Mutating a minibinder against urease accessory protein UreE

Target, UreE: MPSGNYITYGAKIFFILGNVMKVISIYKNHDWLNFGEKYTLTLPAAERSLRHKKLVLDDGSYVYVDFDQVIYLQNLDALKLEDNNLIKIIAAKEKIMNITCKDSIHLSKIAWHIGNRHCPLQIIDEKNLRIEQNNVLFDMLQALDAKVILDKDTFDPEQGAFRGH

Starting binder and first reference: GEEEEEEELKKILKEQIKKAKKLLKKILRKEAKKKGKGGDDVEKKIDSAASADANQMVQDVYAFFKQTKNLTAAISLLFSLIAILAALA

Predicted structure:
């Protein structure tokens, strides 16, 4: 007799409302359709390095992340919840500076100066870099003959052994 | 090539996931009514379950396409699943 379904169904509703949902797996952006999610989570680059954290989703819901190691989330990655719904990760647009260099040697010198200051950077291509807006670095980059344009765009800095947050 | 077929399938899946979700909510509401359950909390659970199930269905069709490399078979599978949902709704 399926008479227990009512109690089980009610218990599931109470359990969900009484507990923060946990993330059970991660899909890289190329491993899923990039649609069909129930939730979104919009984060700037600095907040996309996660290990143990309670996250507030874009709709105000709470979820709990408990990874074995720090994981960096890229734009359009997905987090799978215990109820099998997905959270789509959206890279927030941030205040950034686009840096255009004369050639690859100039780019290398500029990247060294930025790295020497422990500033995260994104390598766009052989002549173009991106960093977060910074007035001191703006002046330095101008002095080093780089073209710097202020913009609002996504930021996906290079990940290293000591970077990611 | 396969990249163009993949993009065509993704467009179809994006449209059909909405229909699948609507049908699944109809099915789940019918089952909840038979058990005498209702209210805002039950509707939220129905929406959540329908969303999860519709998403799983389209992910499974996509996985089938990636395995078989057969667009026609994947589309046939999708519409067969939609037809089953429509019959149950």
């Amino acid at each position: 007799m399926p008479s227990g379904n009512y109690i089980t169904y009610g218990a599931k509703i109470f359990f969900i409302l009484g507990n923060v949902m946990k993330v059970i797996s991660i899909y890289k952006n190329h491993d899923w359709l990039n649609f069909g999610e129930k939730y979104t989570l919009t984060l700037p680059a600095a907040e996309r390095s996660l290990r143990h954290k309670k996250l507030v989703l874009d709709d105000g819901s709470y979820v709990y992340v408990d990874f074995d190691q720090v994981i960096y989330l890229q734009n359009l990655d997905a987090l799978k919840l215990e109820d099998n719904n997905l959270i789509k990760i959206i890279a927030a647009k941030e205040k950034i500076m686009n840096i255009t260099c004369k050639d690859s040697i100039h780019l290398s010198k500029i990247a060294w100066h930025i790295g020497n200051r422990h500033c995260p950077l994104q390598i766009i291509d052989e002549k173009n870099l991106r960093i977060e807006q910074n007035n001191v670095l703006f002046d330095m980059l101008q002095a080093l003959d780089a073209k710097v344009i202020l913009d609002k765009d996504t930021f996906d800095p290079e990940q290293g052994a000591f970077r990611g947050h | 090539g396969e990249e163009e077929e993949e993009e065509e399938l993704k467009k179809i899946l994006k449209e059909q996931i909405k229909k699948a979700k609507k049908l699944l909510k109809k099915i789940l509401r019918k089952e909840a009514k038979k058990k005498g359950k209702g209210g805002d909390d039950v509707e939220k659970k129905i929406d959540s379950a329908a969303s999860a199930d519709a998403n799983q269905m389209v992910q499974d069709v996509y996985a089938f396409f990636k395995q078989t490399k057969n667009l026609t078979a994947a589309i046939s599978l999708l519409f067969s699943l939609i037809a089953i949902l429509a019959a149950l709704a």

Every structure and binding outcome here is a prediction from a modelled interface, not a measurement.

1. Binder I17, in helix 1, rests against target G36. How would I17L change the interaction? Result: It is predicted to strengthen it, and this design becomes the reference. The binder shifts and L17 meets target F35, whose aromatic ring probably offers more nonpolar surface than glycine does.

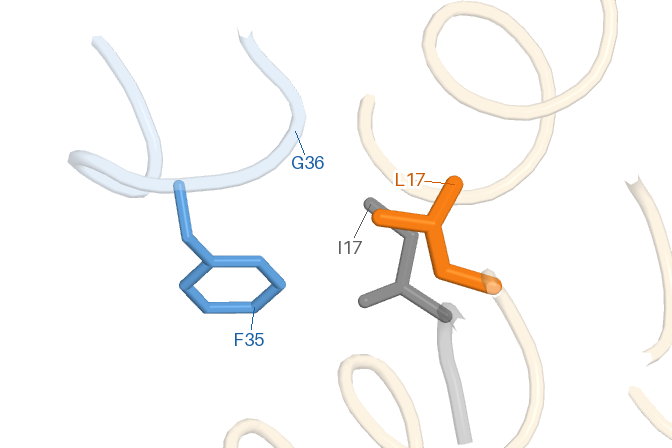
I17L beside target F35 and G36, with the old side chain gray, the new one orange and target residues blue. The close-ups each come from a single predicted structure, whose polar contacts are dashed; some don't hold up in repeat predictions, and the text doesn't count them.

2. In binder helix 2, S51 grazes target K38 and N85, while A52 contacts target N84 and hydrogen-bonds through its backbone to N85. Does S51Q+A52G make the binder less sticky? Result: No, it is predicted to be stickier, and both mutations are kept. Q51 hydrogen-bonds to the backbone of target G36, and G52 preserves the N85 bond. As the binder repositions, its Q56 gains target K80 and N84 and its Y62 gains W32, while its K10 loses L33 and its L13 loses F35. Glutamine's reach and glycine's small size may both help.

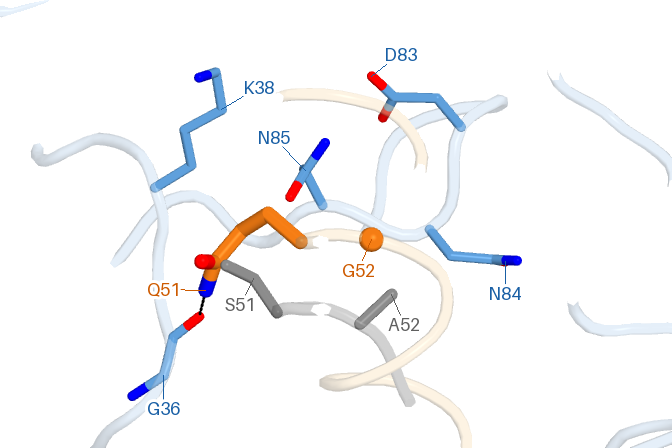
S51Q+A52G near target G36, K38, N84 and N85.

3. Binder Q56 hydrogen-bonds to target K80 and lies against N84; its helix 2 neighbours M57 and Q67 have no lasting target contact. Does Q56R+M57S+Q67E compromise binding? Result: Yes, predicted binding is severely compromised, and the reference stands. No reliable bound arrangement emerges. Arginine might repel target K80, but the mutations' effects cannot be separated.

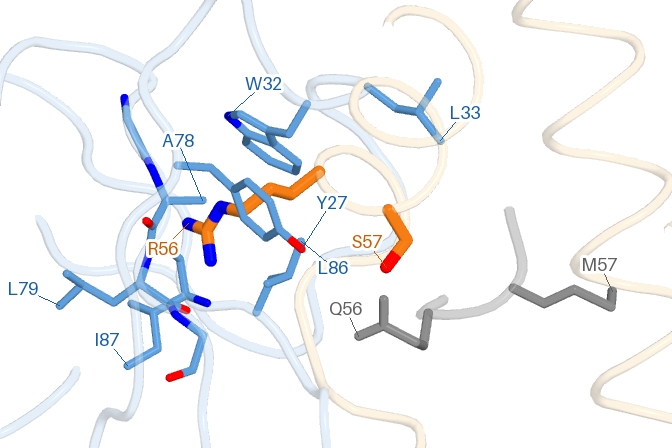
Q56R+M57S overlaid on the reference pose, near target Y27, K80 and L86.

4. Binder V58, in helix 2, sits against target L33. Does V58M gain or lose affinity? Result: Neither; predicted affinity is about the same, and valine stays. M58 only brushes L33, and binder K10 loses contact with target F35. The extra length seems to add nothing useful.

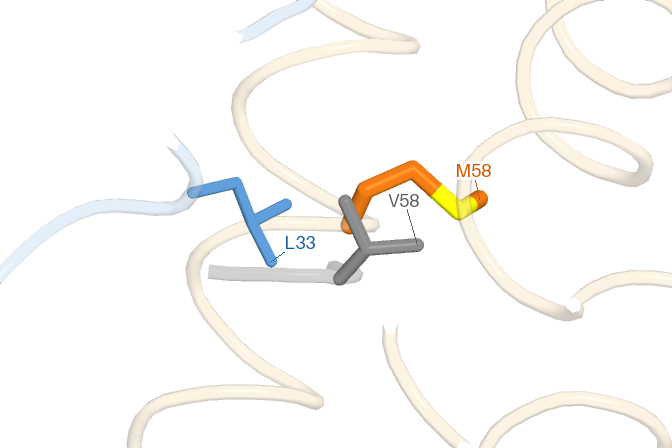
V58M beside target L33.

5. Binder F64, in helix 2, leans on target P2. Does F64I retain, exceed or fall short of the reference's binding? Result: It falls far short in the prediction and is dropped. The binder's placement becomes uncertain. Aromatic rings stack well on proline, which isoleucine may be unable to imitate.

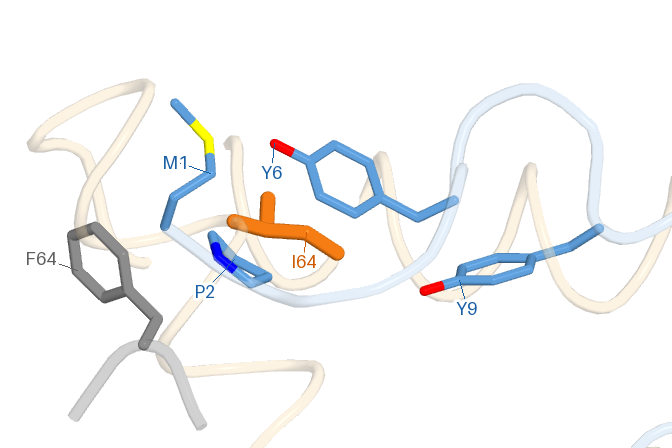
F64I overlaid on the reference pose, near target M1, P2, Y6 and Y9.

6. How would F64L, at the same contact with target P2, change the interaction? Result: It is predicted to weaken it greatly, so F64 stays. Again there is no dependable model of the complex. Together, the two replacements suggest that the ring's size or shape matters beyond hydrophobicity.

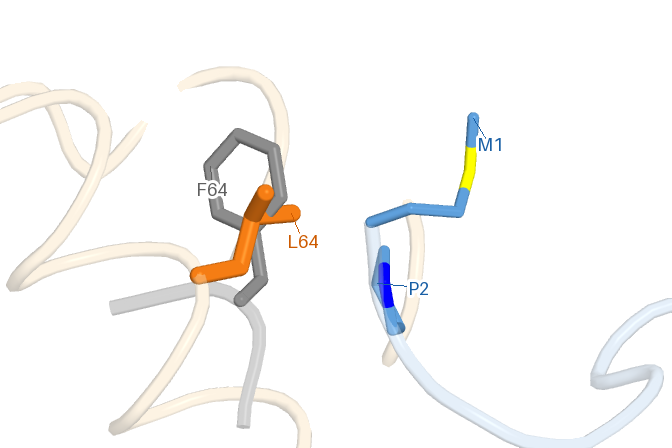
F64L overlaid on the reference pose, near target M1 and P2.

7. Binder L81, in helix 3, lightly contacts target Y6. With L81D, does the binder become less sticky? Result: Yes, it is expected to be far less sticky, and leucine stays. The binder finds no clear position. Losing so faint a contact hardly explains this; the charge may instead disturb packing between the binder's helices.

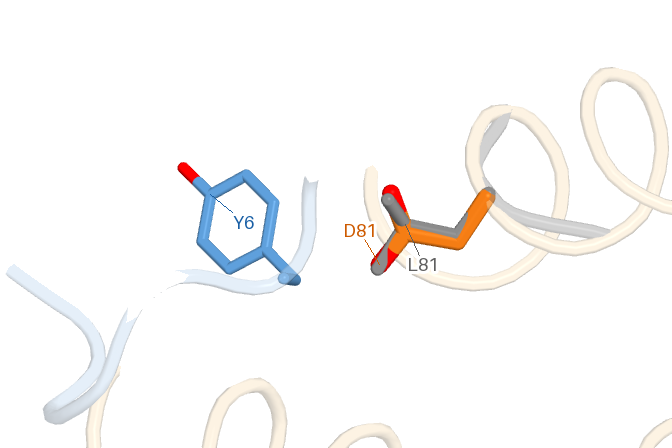
L81D overlaid on the reference pose, near target Y6.

8. The backbone of binder G52 hydrogen-bonds to target N85. Does G52D compromise binding? Result: Yes, predicted binding suffers badly, and glycine stays. With no trustworthy pose to inspect, one inference is that aspartate crowds a close backbone approach and brings negative charge near target D83.

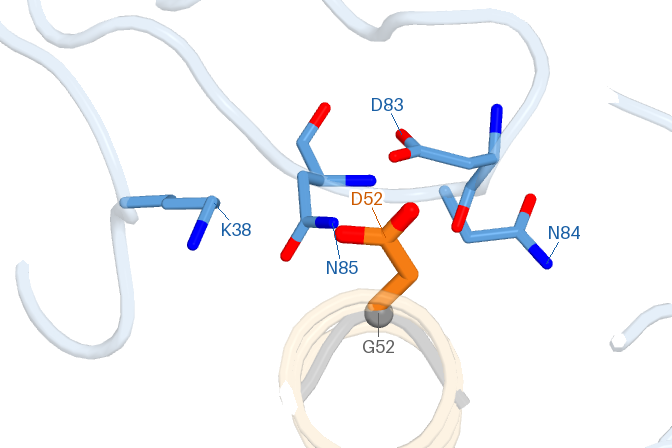
G52D overlaid on the reference pose, near target K38, D83, N84 and N85.

9. In binder helix 2, S48 hydrogen-bonds to target D83 and N85, and Y62 covers target D31, W32 and L33. Does S48N+Y62L gain or lose affinity? Result: It loses much of its predicted affinity and is discarded. The modelled complex is unreliable. Disrupted serine bonds, the missing aromatic ring or both could be responsible.

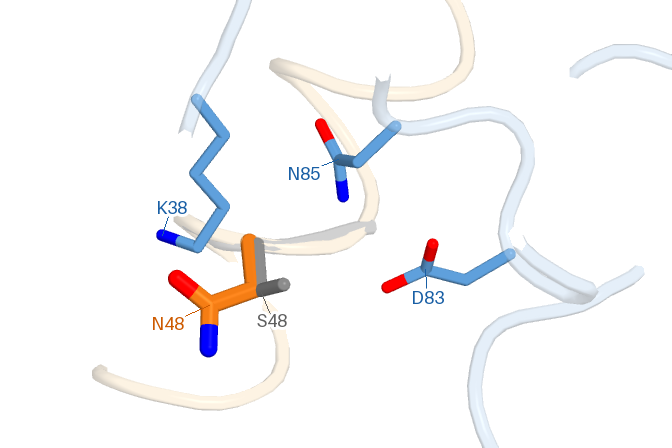
S48N overlaid on the reference pose, near target K38, D83 and N85.

10. Binder K35, in helix 1, skims target F14. Does K35W retain, exceed or fall short of the reference's binding? Result: It roughly retains it in the prediction and is not adopted. The tryptophan finds no consistent partner, although binder E31 now touches target Y6. This position appears peripheral.

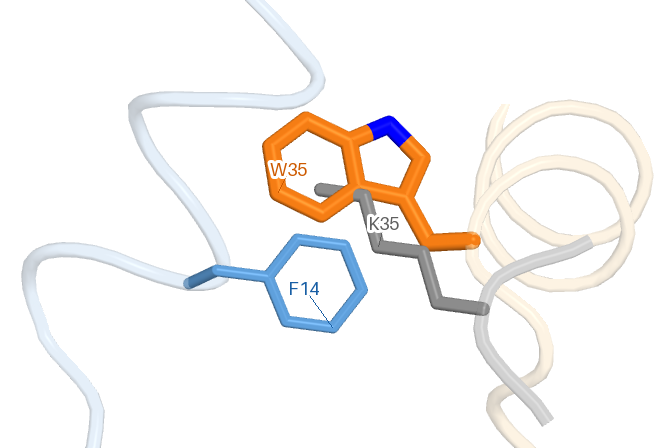
K35W near target F14.

11. Binder Q51 hydrogen-bonds to the backbone of target G36. How would Q51M change the interaction? Result: It is predicted to weaken it, so glutamine stays. M51 lies against target K38, and the pose shifts. Binder K14 and L17 gain target L33 and binder K18 gains F35, while binder K10 loses F35 and binder L13 loses L33. These trades apparently cannot replace the bond made by glutamine's amide.

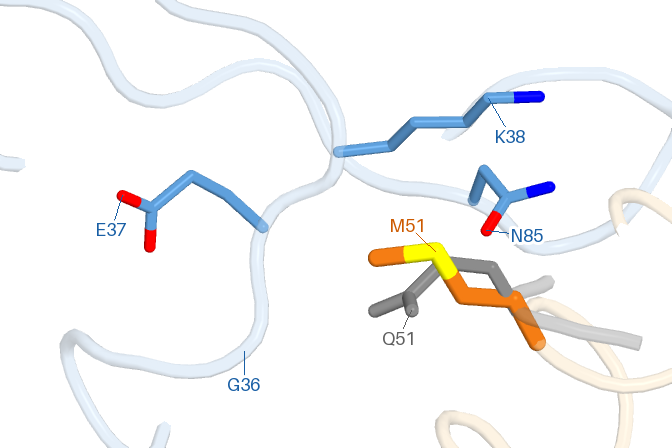
Q51M near target G36, E37, K38 and N85.

12. Binder L13, in helix 1, presses on target L33; binder K66, in helix 2, hydrogen-bonds to the backbone of target H30; and binder L81 grazes target Y6. Does L13E+K66R+L81F make the binder less sticky? Result: Yes, it is predicted to be much less sticky, and none is kept. No convincing pose remains. Placing a charge against nonpolar L33 is a plausible cause, though the other mutations may contribute.

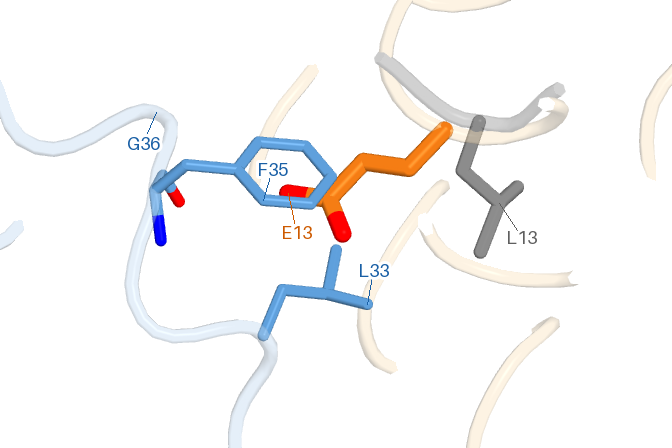
L13E overlaid on the reference pose, near target L33, F35 and G36.

13. Binder Q67 has no persistent contact with the target. Does Q67F compromise binding? Result: Yes, computed binding drops sharply, and glutamine stays. The binder cannot be placed reliably, and the contacts do not explain why.

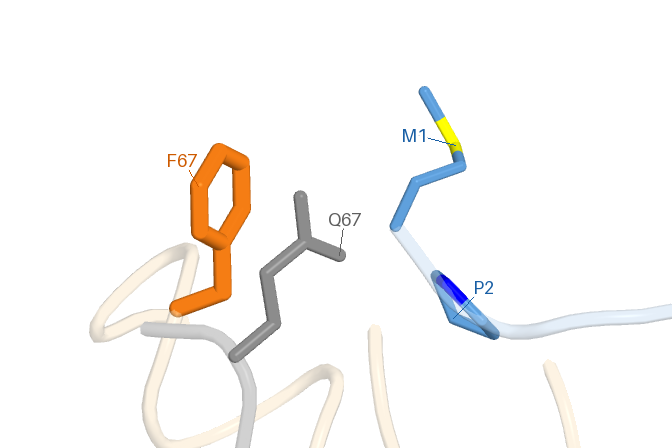
Q67F overlaid on the reference pose, near target M1 and P2.

14. Binder Q56 hydrogen-bonds to target K80 and rests on N84. Does Q56M gain or lose affinity? Result: It gains predicted affinity and becomes the reference. M56 nestles against K80 and N84, suggesting that contact with lysine's hydrocarbon stem can replace the hydrogen bond. Binder S48 also gains a hydrogen bond to target K38, and binder Q59 to the backbone of target F35, while binder L17 leaves F35.

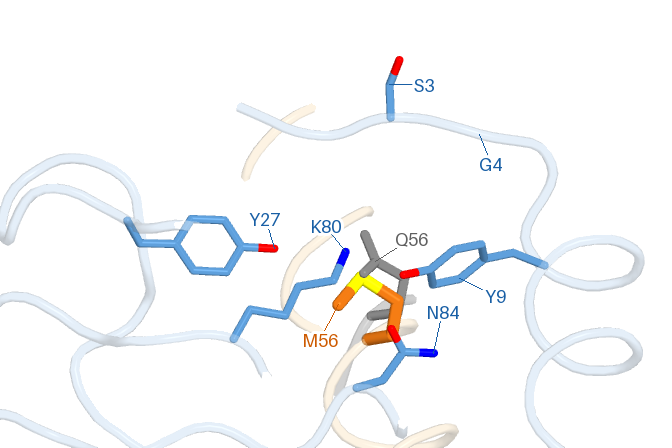
Q56M near target Y27, K80 and N84.

15. In binder helix 2, D53 brushes target N84, and N55 hydrogen-bonds to that residue's backbone and touches target L86. Binder Q59 contacts target W32, L33 and L86 and hydrogen-bonds to the backbones of L33 and F35. Does D53L+N55A+Q59I retain, exceed or fall short of the reference's binding? Result: It is predicted to exceed it and becomes the reference. L53 and A55 only graze target N84 and G36, respectively, while I59 fits against target Y27, W32 and L33. Binder M56 gains target L86, and binder L17 regains F35 as binder K10 loses it. Nonpolar packing may outweigh the lost hydrogen bonds, but no single mutation can be credited.

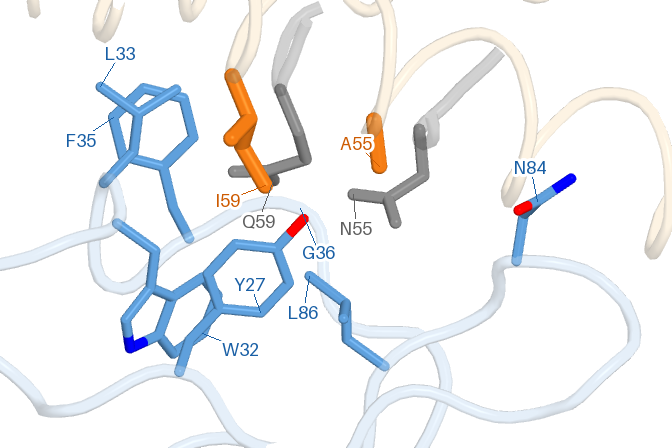
N55A+Q59I near target Y27, W32, L33, G36 and L86.

16. Binder L13 contacts target L33, binder Q51 bonds to the backbone of target G36, and binder L53 skims target N84. How would L13Y+Q51N+L53M change the interaction? Result: It is predicted to weaken it greatly, and the reference stands. No credible pose results. Tyrosine may be too bulky, or asparagine too short to reach G36, but neither is tested alone.

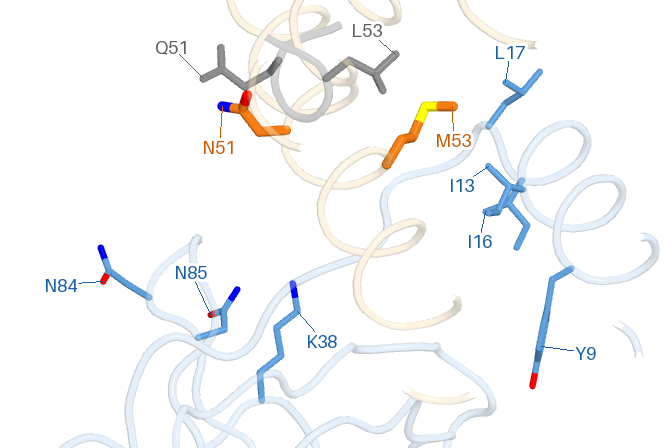
Q51N+L53M near target K38, N84 and N85.

The best overall is design 15, which carries I17L+S51Q+A52G+D53L+N55A+Q56M+Q59I. Its interface is modelled with confidence, and its predicted binding is far better than the starting binder's.

Final sequence: GEEEEEEELKKILKEQLKKAKKLLKKILRKEAKKKGKGGDDVEKKIDSAAQGLAAMMVIDVYAFFKQTKNLTAAISLLFSLIAILAALA

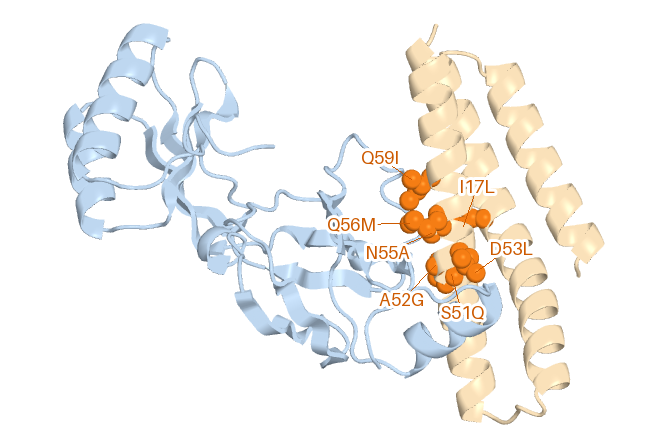
The final complex, with the target pale blue, the binder pale orange and side chains that differ from the start as orange spheres.

The predictions favor a binder that covers target Y27, W32, L33 and F35 with nonpolar surface. Binder L13, L17, V58, I59 and aromatic Y62 supply it, helped by K10 and K14, while flexible M56 extends the packing to target K80, N84 and L86. Beside this patch, they favor hydrogen bonds to the target's loops: binder S48 and the backbone of tiny G52 engage target N85, and the long amide side chain of binder Q51 reaches target G36.

They also favor keeping the ring of binder F64, and disfavor methionine at binder position 51, aspartate at 52 or 81, and phenylalanine at 67. Replacing binder L13, S48 or Y62 looks risky, though that evidence comes only from combined mutations. A position with little target contact is not necessarily free to change.